# Reading a Nanobody Interface on Oxalate-Binding Protein

The target is the bacterial oxalate-binding protein, and the binder is a nanobody.

Target sequence: MKEGTGMVVRSSEITPERISNMRGGKGEVEMAHLLSKEAMHNKARLFARMKLPPGSSVGLHKHEGEFEIYYILLGEGVFHDNGKDVPIKAGDVCFTDSGESHSIENTGNTDLEFLAVIILL

Starting binder sequence: QVQLQESGGGLVQPGGSLRLSCAASGSISSSYDPGWYRQAPGKQREPVAISYAGGSAHYAEPVKGRFTISRDNAQNKVYLQMNSLKPEDTAVYYCWLFLLDSEKQSWGQGTQVTVSS

Predicted starting complex, target first:
Amino acid sequence: MKEGTGMVVRSSEITPERISNMRGGKGEVEMAHLLSKEAMHNKARLFARMKLPPGSSVGLHKHEGEFEIYYILLGEGVFHDNGKDVPIKAGDVCFTDSGESHSIENTGNTDLEFLAVIILL
Amino acid sequence: QVQLQESGGGLVQPGGSLRLSCAASGSISSSYDPGWYRQAPGKQREPVAISYAGGSAHYAEPVKGRFTISRDNAQNKVYLQMNSLKPEDTAVYYCWLFLLDSEKQSWGQGTQVTVSS
């Protein structure tokens, strides 16, 4: 692993990927990887900006040996947390611990955008 | 890129059994979550079973106790044993694989399962 190469990653250098039916969810979502696992010293495996158009979702999935944080930047939706549907909006934080399952859906009329971070235990 | 090939679908009477197989090939460079999804005519694709890399499994409620997912990590194969099949299990079944480090997924082409007397 390289020691410190600190830099600014320019927004123009970040290329979103389009993912249909991510984790079996609805529609097409966008994922923009902000830093690689290598750059995060293998302590985190995901740091990404997600964009879910209206009606789209990331399907239900479980985390093991890791936890995930969403920080909601724009829009609104529903976060499915171990069998409970919880409304979420800009400014909210969603936390899924190791051994837990979640999904997220844009139930609003504008794009739902959030940061997603997966930290390895 | 990962390519997925399903096999084992077909026509079976209610109460019967089928075993689906999926062979994964290509660049598999990290831990992965494989699974099976299904899509009946006029319905959305839905999860059936997922075998998480950490060792646990998820089953959709309608199939719990009847279906069993298993995996062979050495050969990158995934199986779905389907017992006590019902007409409502009729669908195209898709193998699915999610590479954890890259967050990239692959879908198979699908295999038809038809449960009819």

Every structure and outcome here is computed, not measured: the verdicts on binding are in silico predictions, taken from a model's own score for the interface.

## The CDR2 loop

How would Gly54→Asp change the binder's engagement with the target? Gly54 sits in CDR2, one of the nanobody's three binding loops, and its backbone hydrogen-bonds to the target's Glu64.

Prediction: It weakens engagement, by a large margin, and the starting binder stays as the working design. The modelled Asp54 forms a salt bridge with the target's Lys62 but sits close to Glu64, which carries the same negative charge. Nearby, binder residues Tyr52 and Ser56 lose hydrogen bonds to Lys62's backbone and to Glu64. Repulsion between the two acids probably outweighs the new salt bridge.

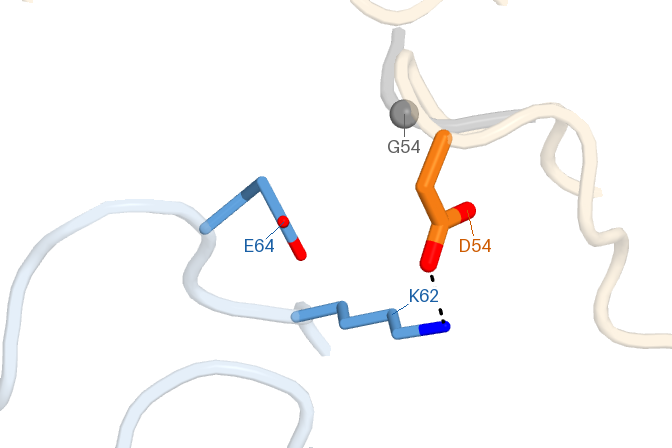
Close-up of Gly54→Asp, the old binder laid onto the new pose, with the old side chain in gray, the new one in orange, and the target's Lys62 and Glu64 in blue. In every panel, a dashed line is a polar contact in that particular model; only those that persist from model to model count as bonds in the text.

What happens to binding in the His58→Tyr mutant? His58, also in CDR2, makes only marginal contact with the target's Leu60.

Prediction: It likely stays put, so the working design is unchanged. Tyr58 rests more fully against Leu60, but one extra contact with a single side chain is perhaps too little to matter.

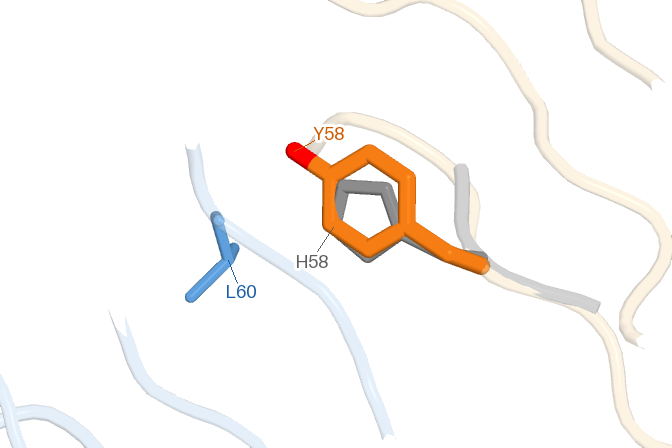
Close-up of His58→Tyr beside the target's Leu60.

## The middle of CDR3

Does Glu103→Phe damage binding to the target? Glu103 lies in CDR3, where it touches the target's Met31, His33 and Leu46 and forms a salt bridge with Arg45.

Prediction: It doesn't; binding plainly improves, and Phe103 joins the working design. The salt bridge is gone, but the aromatic ring now contacts Met31, His33, Arg45, Leu46 and Ile118. Much of that surface is nonpolar, so a large hydrophobic side chain likely suits it better than an acid.

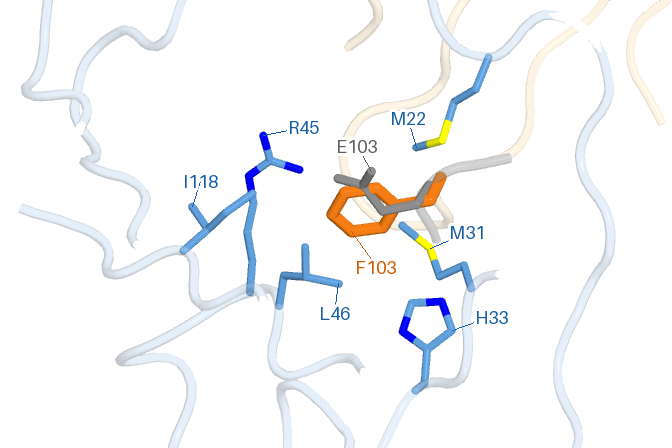
Close-up of Glu103→Phe among the target's Met22, Met31, His33, Arg45, Leu46 and Ile118.

## CDR2 against the Leu60–Glu64 stretch

How would Ser56→Tyr change the binder's engagement with the target? Ser56 is a small CDR2 residue that hydrogen-bonds to the target's Lys62 and Glu64.

Prediction: It weakens engagement severely, and Ser56 stays. Tyr56 lies against Lys62 but makes neither of serine's hydrogen bonds. Binder residues Tyr52 and Gly54 also lose theirs, to Lys62's backbone and to Glu64. The likely reason is size: the bulky ring appears to disturb a closely fitted, polar patch.

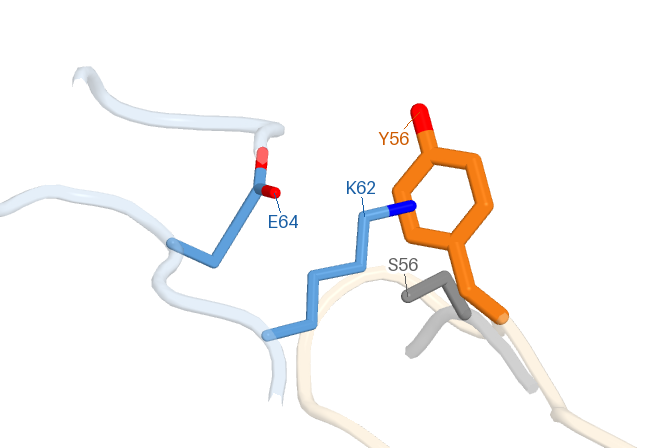
Close-up of Ser56→Tyr beside the target's Lys62 and Glu64.

What happens to binding in the His58→Tyr mutant now that Phe103 is in place? In this working design, His58 already rests against the target's Leu60.

Prediction: It likely stays put, and His58 is kept. Tyr58 touches the same target residue, so the swap exchanges one aromatic contact for another.

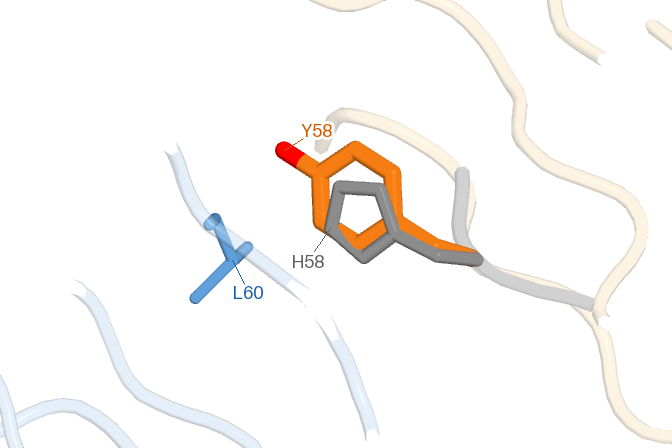
Close-up of His58→Tyr beside the target's Leu60, in the design carrying Phe103.

Does Tyr52→Trp damage binding to the target? Tyr52, in CDR2, covers the target's His61 and Lys62, and its side chain hydrogen-bonds to Lys62's backbone.

Prediction: It doesn't; binding is stable, and the working design keeps Tyr52. Trp52 reaches Leu60 as well as His61 and Lys62, but tyrosine's hydrogen bond disappears, as does the one from Gly54's backbone to Glu64. Added hydrophobic contact and lost polar contact may roughly cancel.

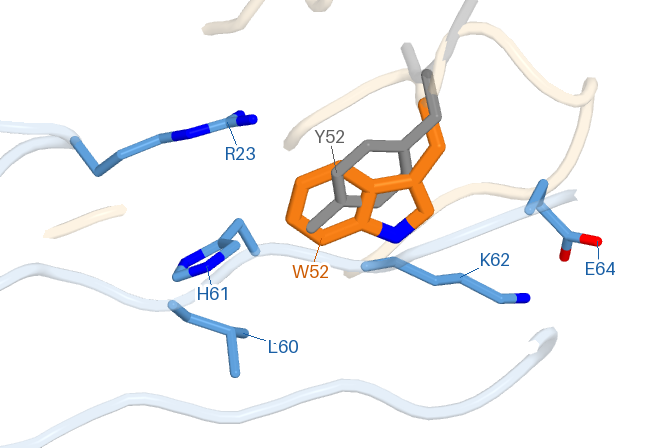
Close-up of Tyr52→Trp with the target's Arg23, Leu60, His61, Lys62 and Glu64.

## Position 103 and its neighbors

How would Phe103→Asp change the binder's engagement with the target? In the working design, Phe103 touches the target's Met31, His33, Arg45, Leu46 and Ile118.

Prediction: It weakens engagement by a large margin, and Phe103 stays. Asp103 gains a salt bridge with Arg45 and still touches Met31 and His33, but contact with Leu46 and Ile118 is lost. A short, charged side chain is probably a poor substitute for a ring on this largely nonpolar surface.

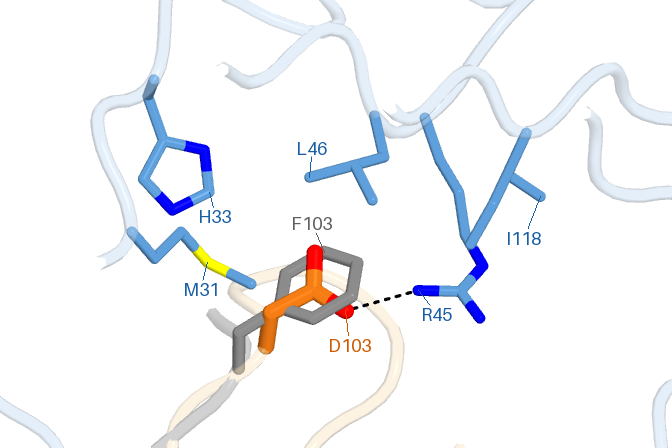
Close-up of Phe103→Asp with the target's Met31, His33, Arg45, Leu46 and Ile118.

What happens to binding in the Tyr52→Phe/Phe103→Glu mutant? Tyr52 covers the target's His61 and Lys62 and hydrogen-bonds to Lys62's backbone, while Phe103 fills the patch from Met31 to Ile118.

Prediction: It likely goes down, far down, and neither swap is kept. The model finds no placement it trusts, so there are no new contacts to interpret. Phe52 lacks the hydroxyl that tyrosine uses, and Glu103 brings back a charge, but the pair is tested together and the blame cannot be divided.

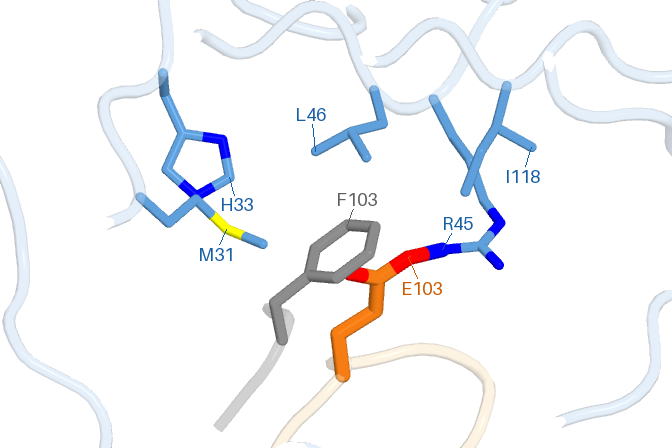
Close-up of Phe103→Glu with the target's Met31, His33, Arg45, Leu46 and Ile118.

Does Phe98→Leu/Phe103→Tyr damage binding to the target? Both positions are in CDR3. Phe98 touches the target's Met22 and Arg23, and Phe103 holds its five-residue patch.

Prediction: It does; binding suffers heavily, and both phenylalanines remain. Again the modelled pose is too uncertain to read. Leu98 gives up an aromatic ring and Tyr103 adds a polar hydroxyl; either could contribute, and this mutant cannot say which does.

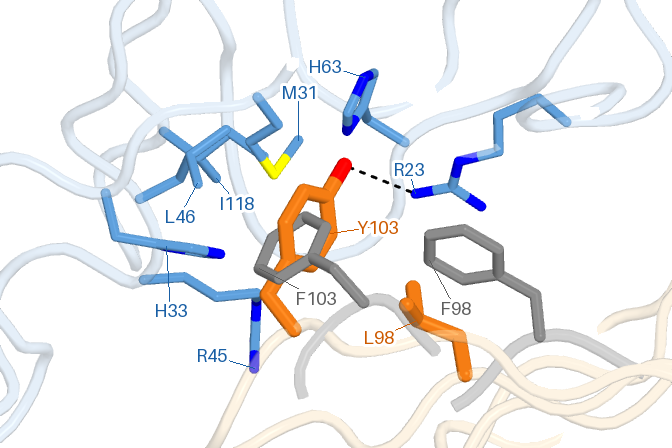
Close-up of Phe103→Tyr and Phe98→Leu with the target's Arg23, Met31, His33, Arg45, Leu46, His63 and Ile118.

## CDR3 from position 100 to 105

How would Leu100→Glu change the binder's engagement with the target? Leu100 contributes a hydrogen bond from its backbone to the target's Arg45.

Prediction: It weakens engagement by a large margin, and Leu100 stays. This happens even though Glu100 keeps the backbone hydrogen bond and adds salt bridges with Arg23 and Arg45. Over in CDR2, the hydrogen bonds from Gly54 and Ser56 to Glu64 are lost, and Tyr52's moves from Lys62's backbone to Leu60's. The new charge pairs may cost more in lost contacts elsewhere than they return.

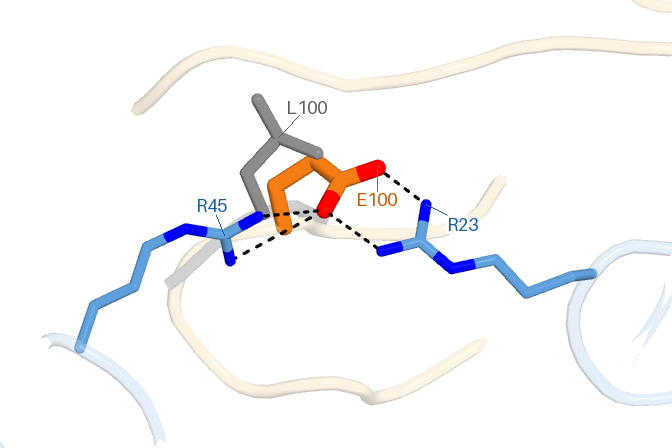
Close-up of Leu100→Glu with the target's Arg23 and Arg45.

What happens to binding in the Gln105→Thr mutant? Gln105, near the end of CDR3, uses its side chain to hydrogen-bond to the backbone of the target's Ser20, Asn21 and Arg23, and it also touches Met22.

Prediction: It likely goes down, by a wide margin, and Gln105 is retained. No dependable pose emerges. Threonine is polar but shorter, so it probably cannot replace glutamine's set of hydrogen bonds.

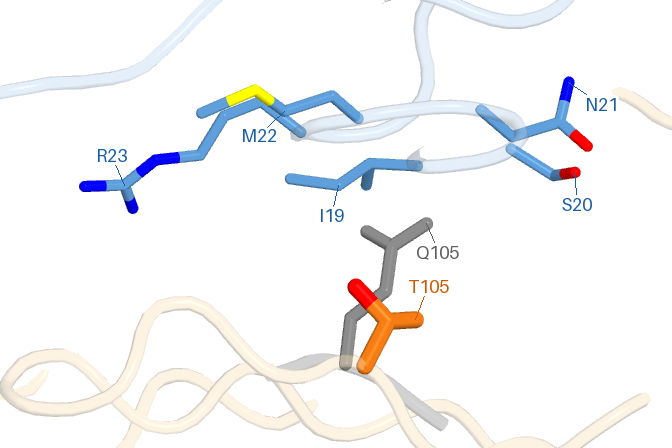
Close-up of Gln105→Thr with the target's Ile19, Ser20, Asn21, Met22 and Arg23.

Does Gln105→Met damage binding to the target? The residue being replaced is the same Gln105, with its hydrogen bonds to the backbone of Ser20, Asn21 and Arg23 and its contact with Met22.

Prediction: It does; binding suffers greatly, and the working design does not change. The pose is again unreliable. Methionine is similar in length to glutamine but lacks its amide, which suggests that length without polarity is not enough.

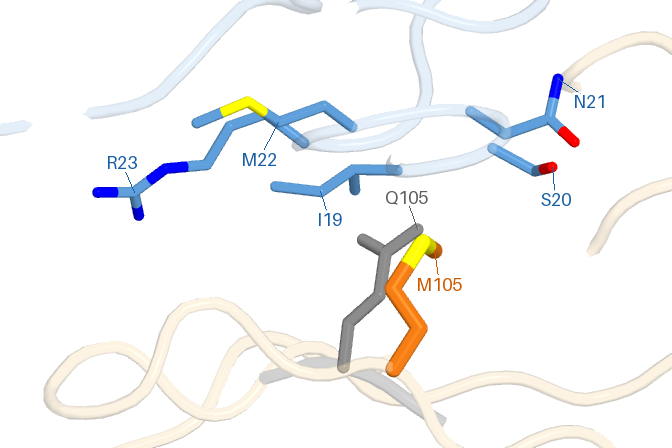
Close-up of Gln105→Met with the target's Ile19, Ser20, Asn21, Met22 and Arg23.

## CDR2 and the edge of CDR1

How would Ser56→Pro change the binder's engagement with the target? Ser56 still hydrogen-bonds to the target's Lys62 and Glu64.

Prediction: It weakens engagement drastically, so Ser56 stays. The model cannot place this mutant with confidence. Proline's side chain has no hydroxyl, so serine's hydrogen bonds are probably lost.

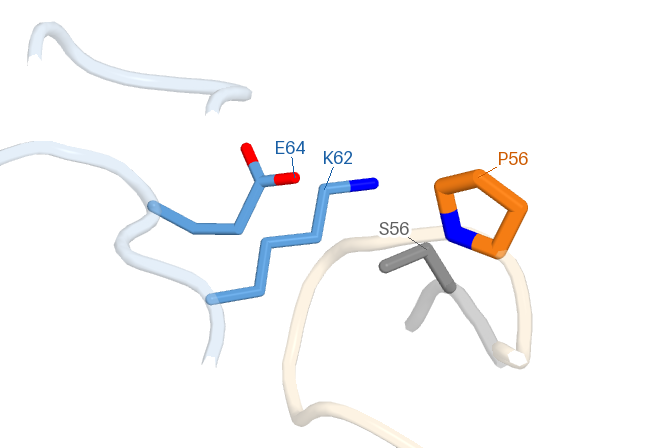
Close-up of Ser56→Pro beside the target's Lys62 and Glu64.

What happens to binding in the Pro34→Val/Tyr52→Trp mutant? Pro34, in CDR1, has no lasting contact with the target. Tyr52 covers His61 and Lys62 and hydrogen-bonds to Lys62's backbone.

Prediction: It likely goes up, plainly, and both swaps enter the working design. Trp52 again spans the target's Leu60, His61 and Lys62, while Val34 touches nothing on the target consistently. Since Tyr52→Trp alone is predicted to be neutral, the gain seems to depend on Val34 or on the pairing. The contacts do not explain how, and Pro34→Val is never tested alone.

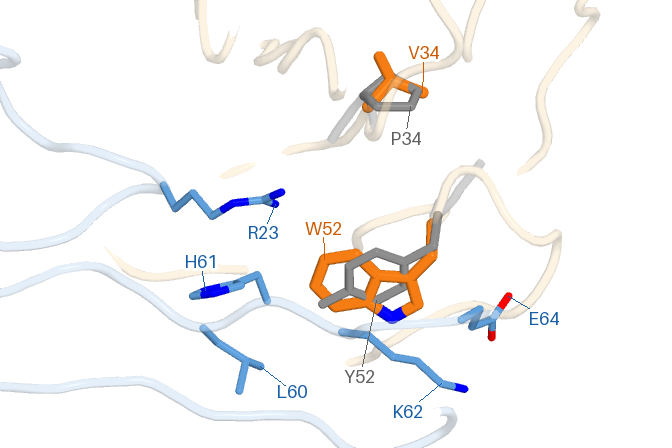
Close-up of Tyr52→Trp and Pro34→Val with the target's Arg23, Leu60, His61, Lys62 and Glu64.

## The far end of CDR3

Does Gln105→Val damage binding to the target? In the updated working design, Gln105 still hydrogen-bonds to the backbone of the target's Ser20, Asn21 and Arg23.

Prediction: It does; binding suffers badly, and Gln105 stays. No trustworthy pose results. Valine is both shorter than glutamine and nonpolar, so it likely cannot supply those hydrogen bonds.

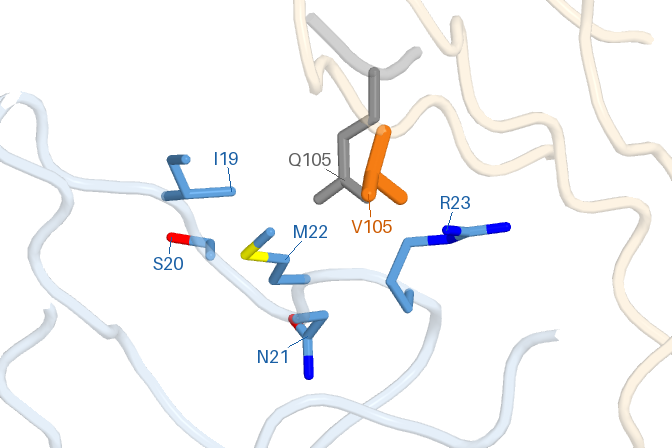
Close-up of Gln105→Val with the target's Ile19, Ser20, Asn21, Met22 and Arg23.

How would Phe103→Lys change the binder's engagement with the target? Phe103 still touches Met31, His33, Arg45, Leu46 and Ile118.

Prediction: It weakens engagement by a large margin, and Phe103 remains. Lys103 turns to the target's Glu17, forming a salt bridge, while the binder's own Lys104 loses its salt bridge with that same residue. Contact with Leu46 and Ile118 disappears. The swap seems to trade hydrophobic contact for a charge pair the binder already had.

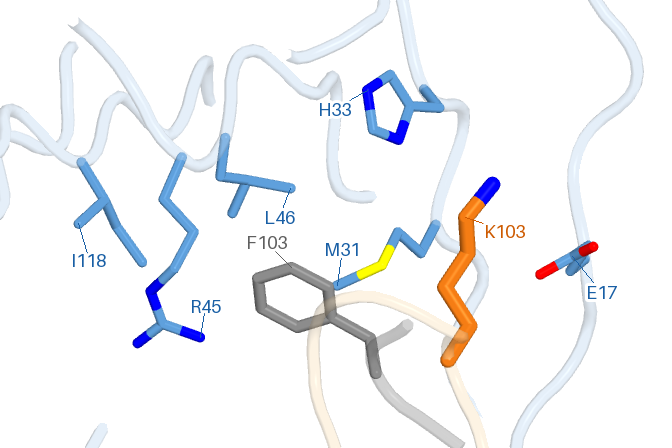
Close-up of Phe103→Lys with the target's Glu17, Met31, His33, Arg45, Leu46 and Ile118.

What happens to binding in the Lys104→Ile mutant? Lys104 forms a salt bridge with the target's Glu17.

Prediction: It likely goes down, by a large margin, and Lys104 is kept. Ile104 has no stable contact with the target. Its neighbors shift too: Phe103 loses Leu46 and Ile118, and Leu100 loses its backbone hydrogen bond to Arg45, though Asp101 gains a salt bridge there. An uncharged side chain cannot pair with Glu17, which probably explains part of the drop.

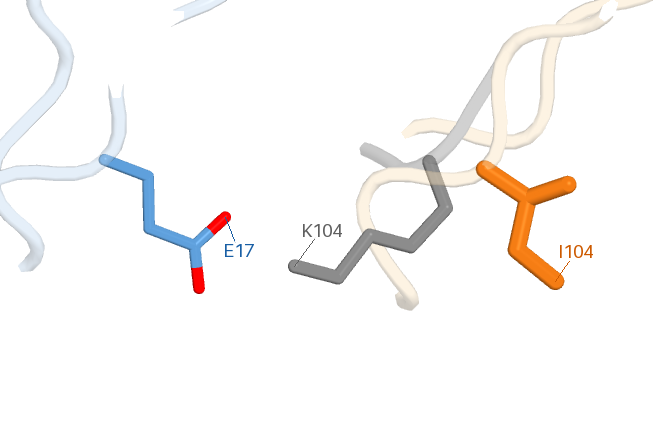
Close-up of Lys104→Ile beside the target's Glu17.

## The whole interface

The best design overall is the working design with Val34, Trp52 and Phe103, predicted to bind far better than the starting binder.

Final binder sequence: QVQLQESGGGLVQPGGSLRLSCAASGSISSSYDVGWYRQAPGKQREPVAISWAGGSAHYAEPVKGRFTISRDNAQNKVYLQMNSLKPEDTAVYYCWLFLLDSFKQSWGQGTQVTVSS

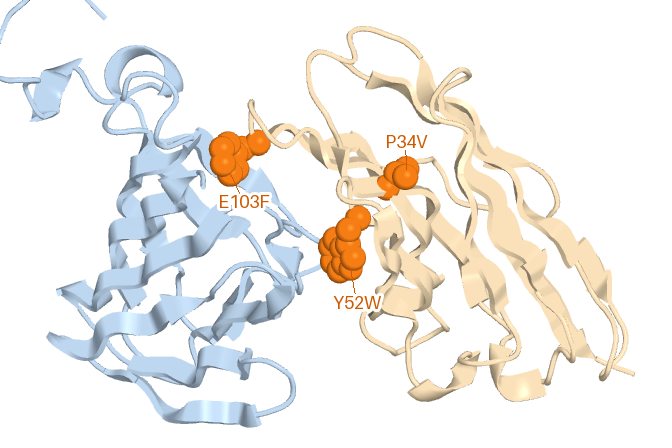
The whole final complex, with the target in pale blue, the binder in pale orange, and the side chains that differ from the start shown as orange spheres.

## What this target wants from a binder

The predictions favor a large hydrophobic ring at position 103, set against the target's Met31, His33, Arg45, Leu46 and Ile118. Glutamate is plainly weaker there, and aspartate and lysine are far weaker, even though each forms a salt bridge. Tyrosine remains unresolved, because it is tried only alongside Phe98→Leu.

Position 105 calls for glutamine, whose side chain hydrogen-bonds to the backbone of the target's Ser20, Asn21 and Arg23. Threonine, methionine and valine all fare far worse. Position 104 favors a positive charge to meet Glu17, though isoleucine is the only alternative tested. At position 100, leucine is preferred to glutamate.

In CDR2, the predictions favor keeping serine at 56, near Lys62 and Glu64, and avoiding bulky tyrosine or proline. Glycine suits position 54, where an aspartate sits too near Glu64. Position 58 accepts histidine or tyrosine equally well. Tryptophan at 52 is neutral alone and helpful alongside Val34, so that gain belongs to the pair until Val34 is tested by itself.

The broader lesson is that a new salt bridge does not guarantee a better predicted interface. It has to be weighed against the hydrophobic contacts and hydrogen bonds lost in making it.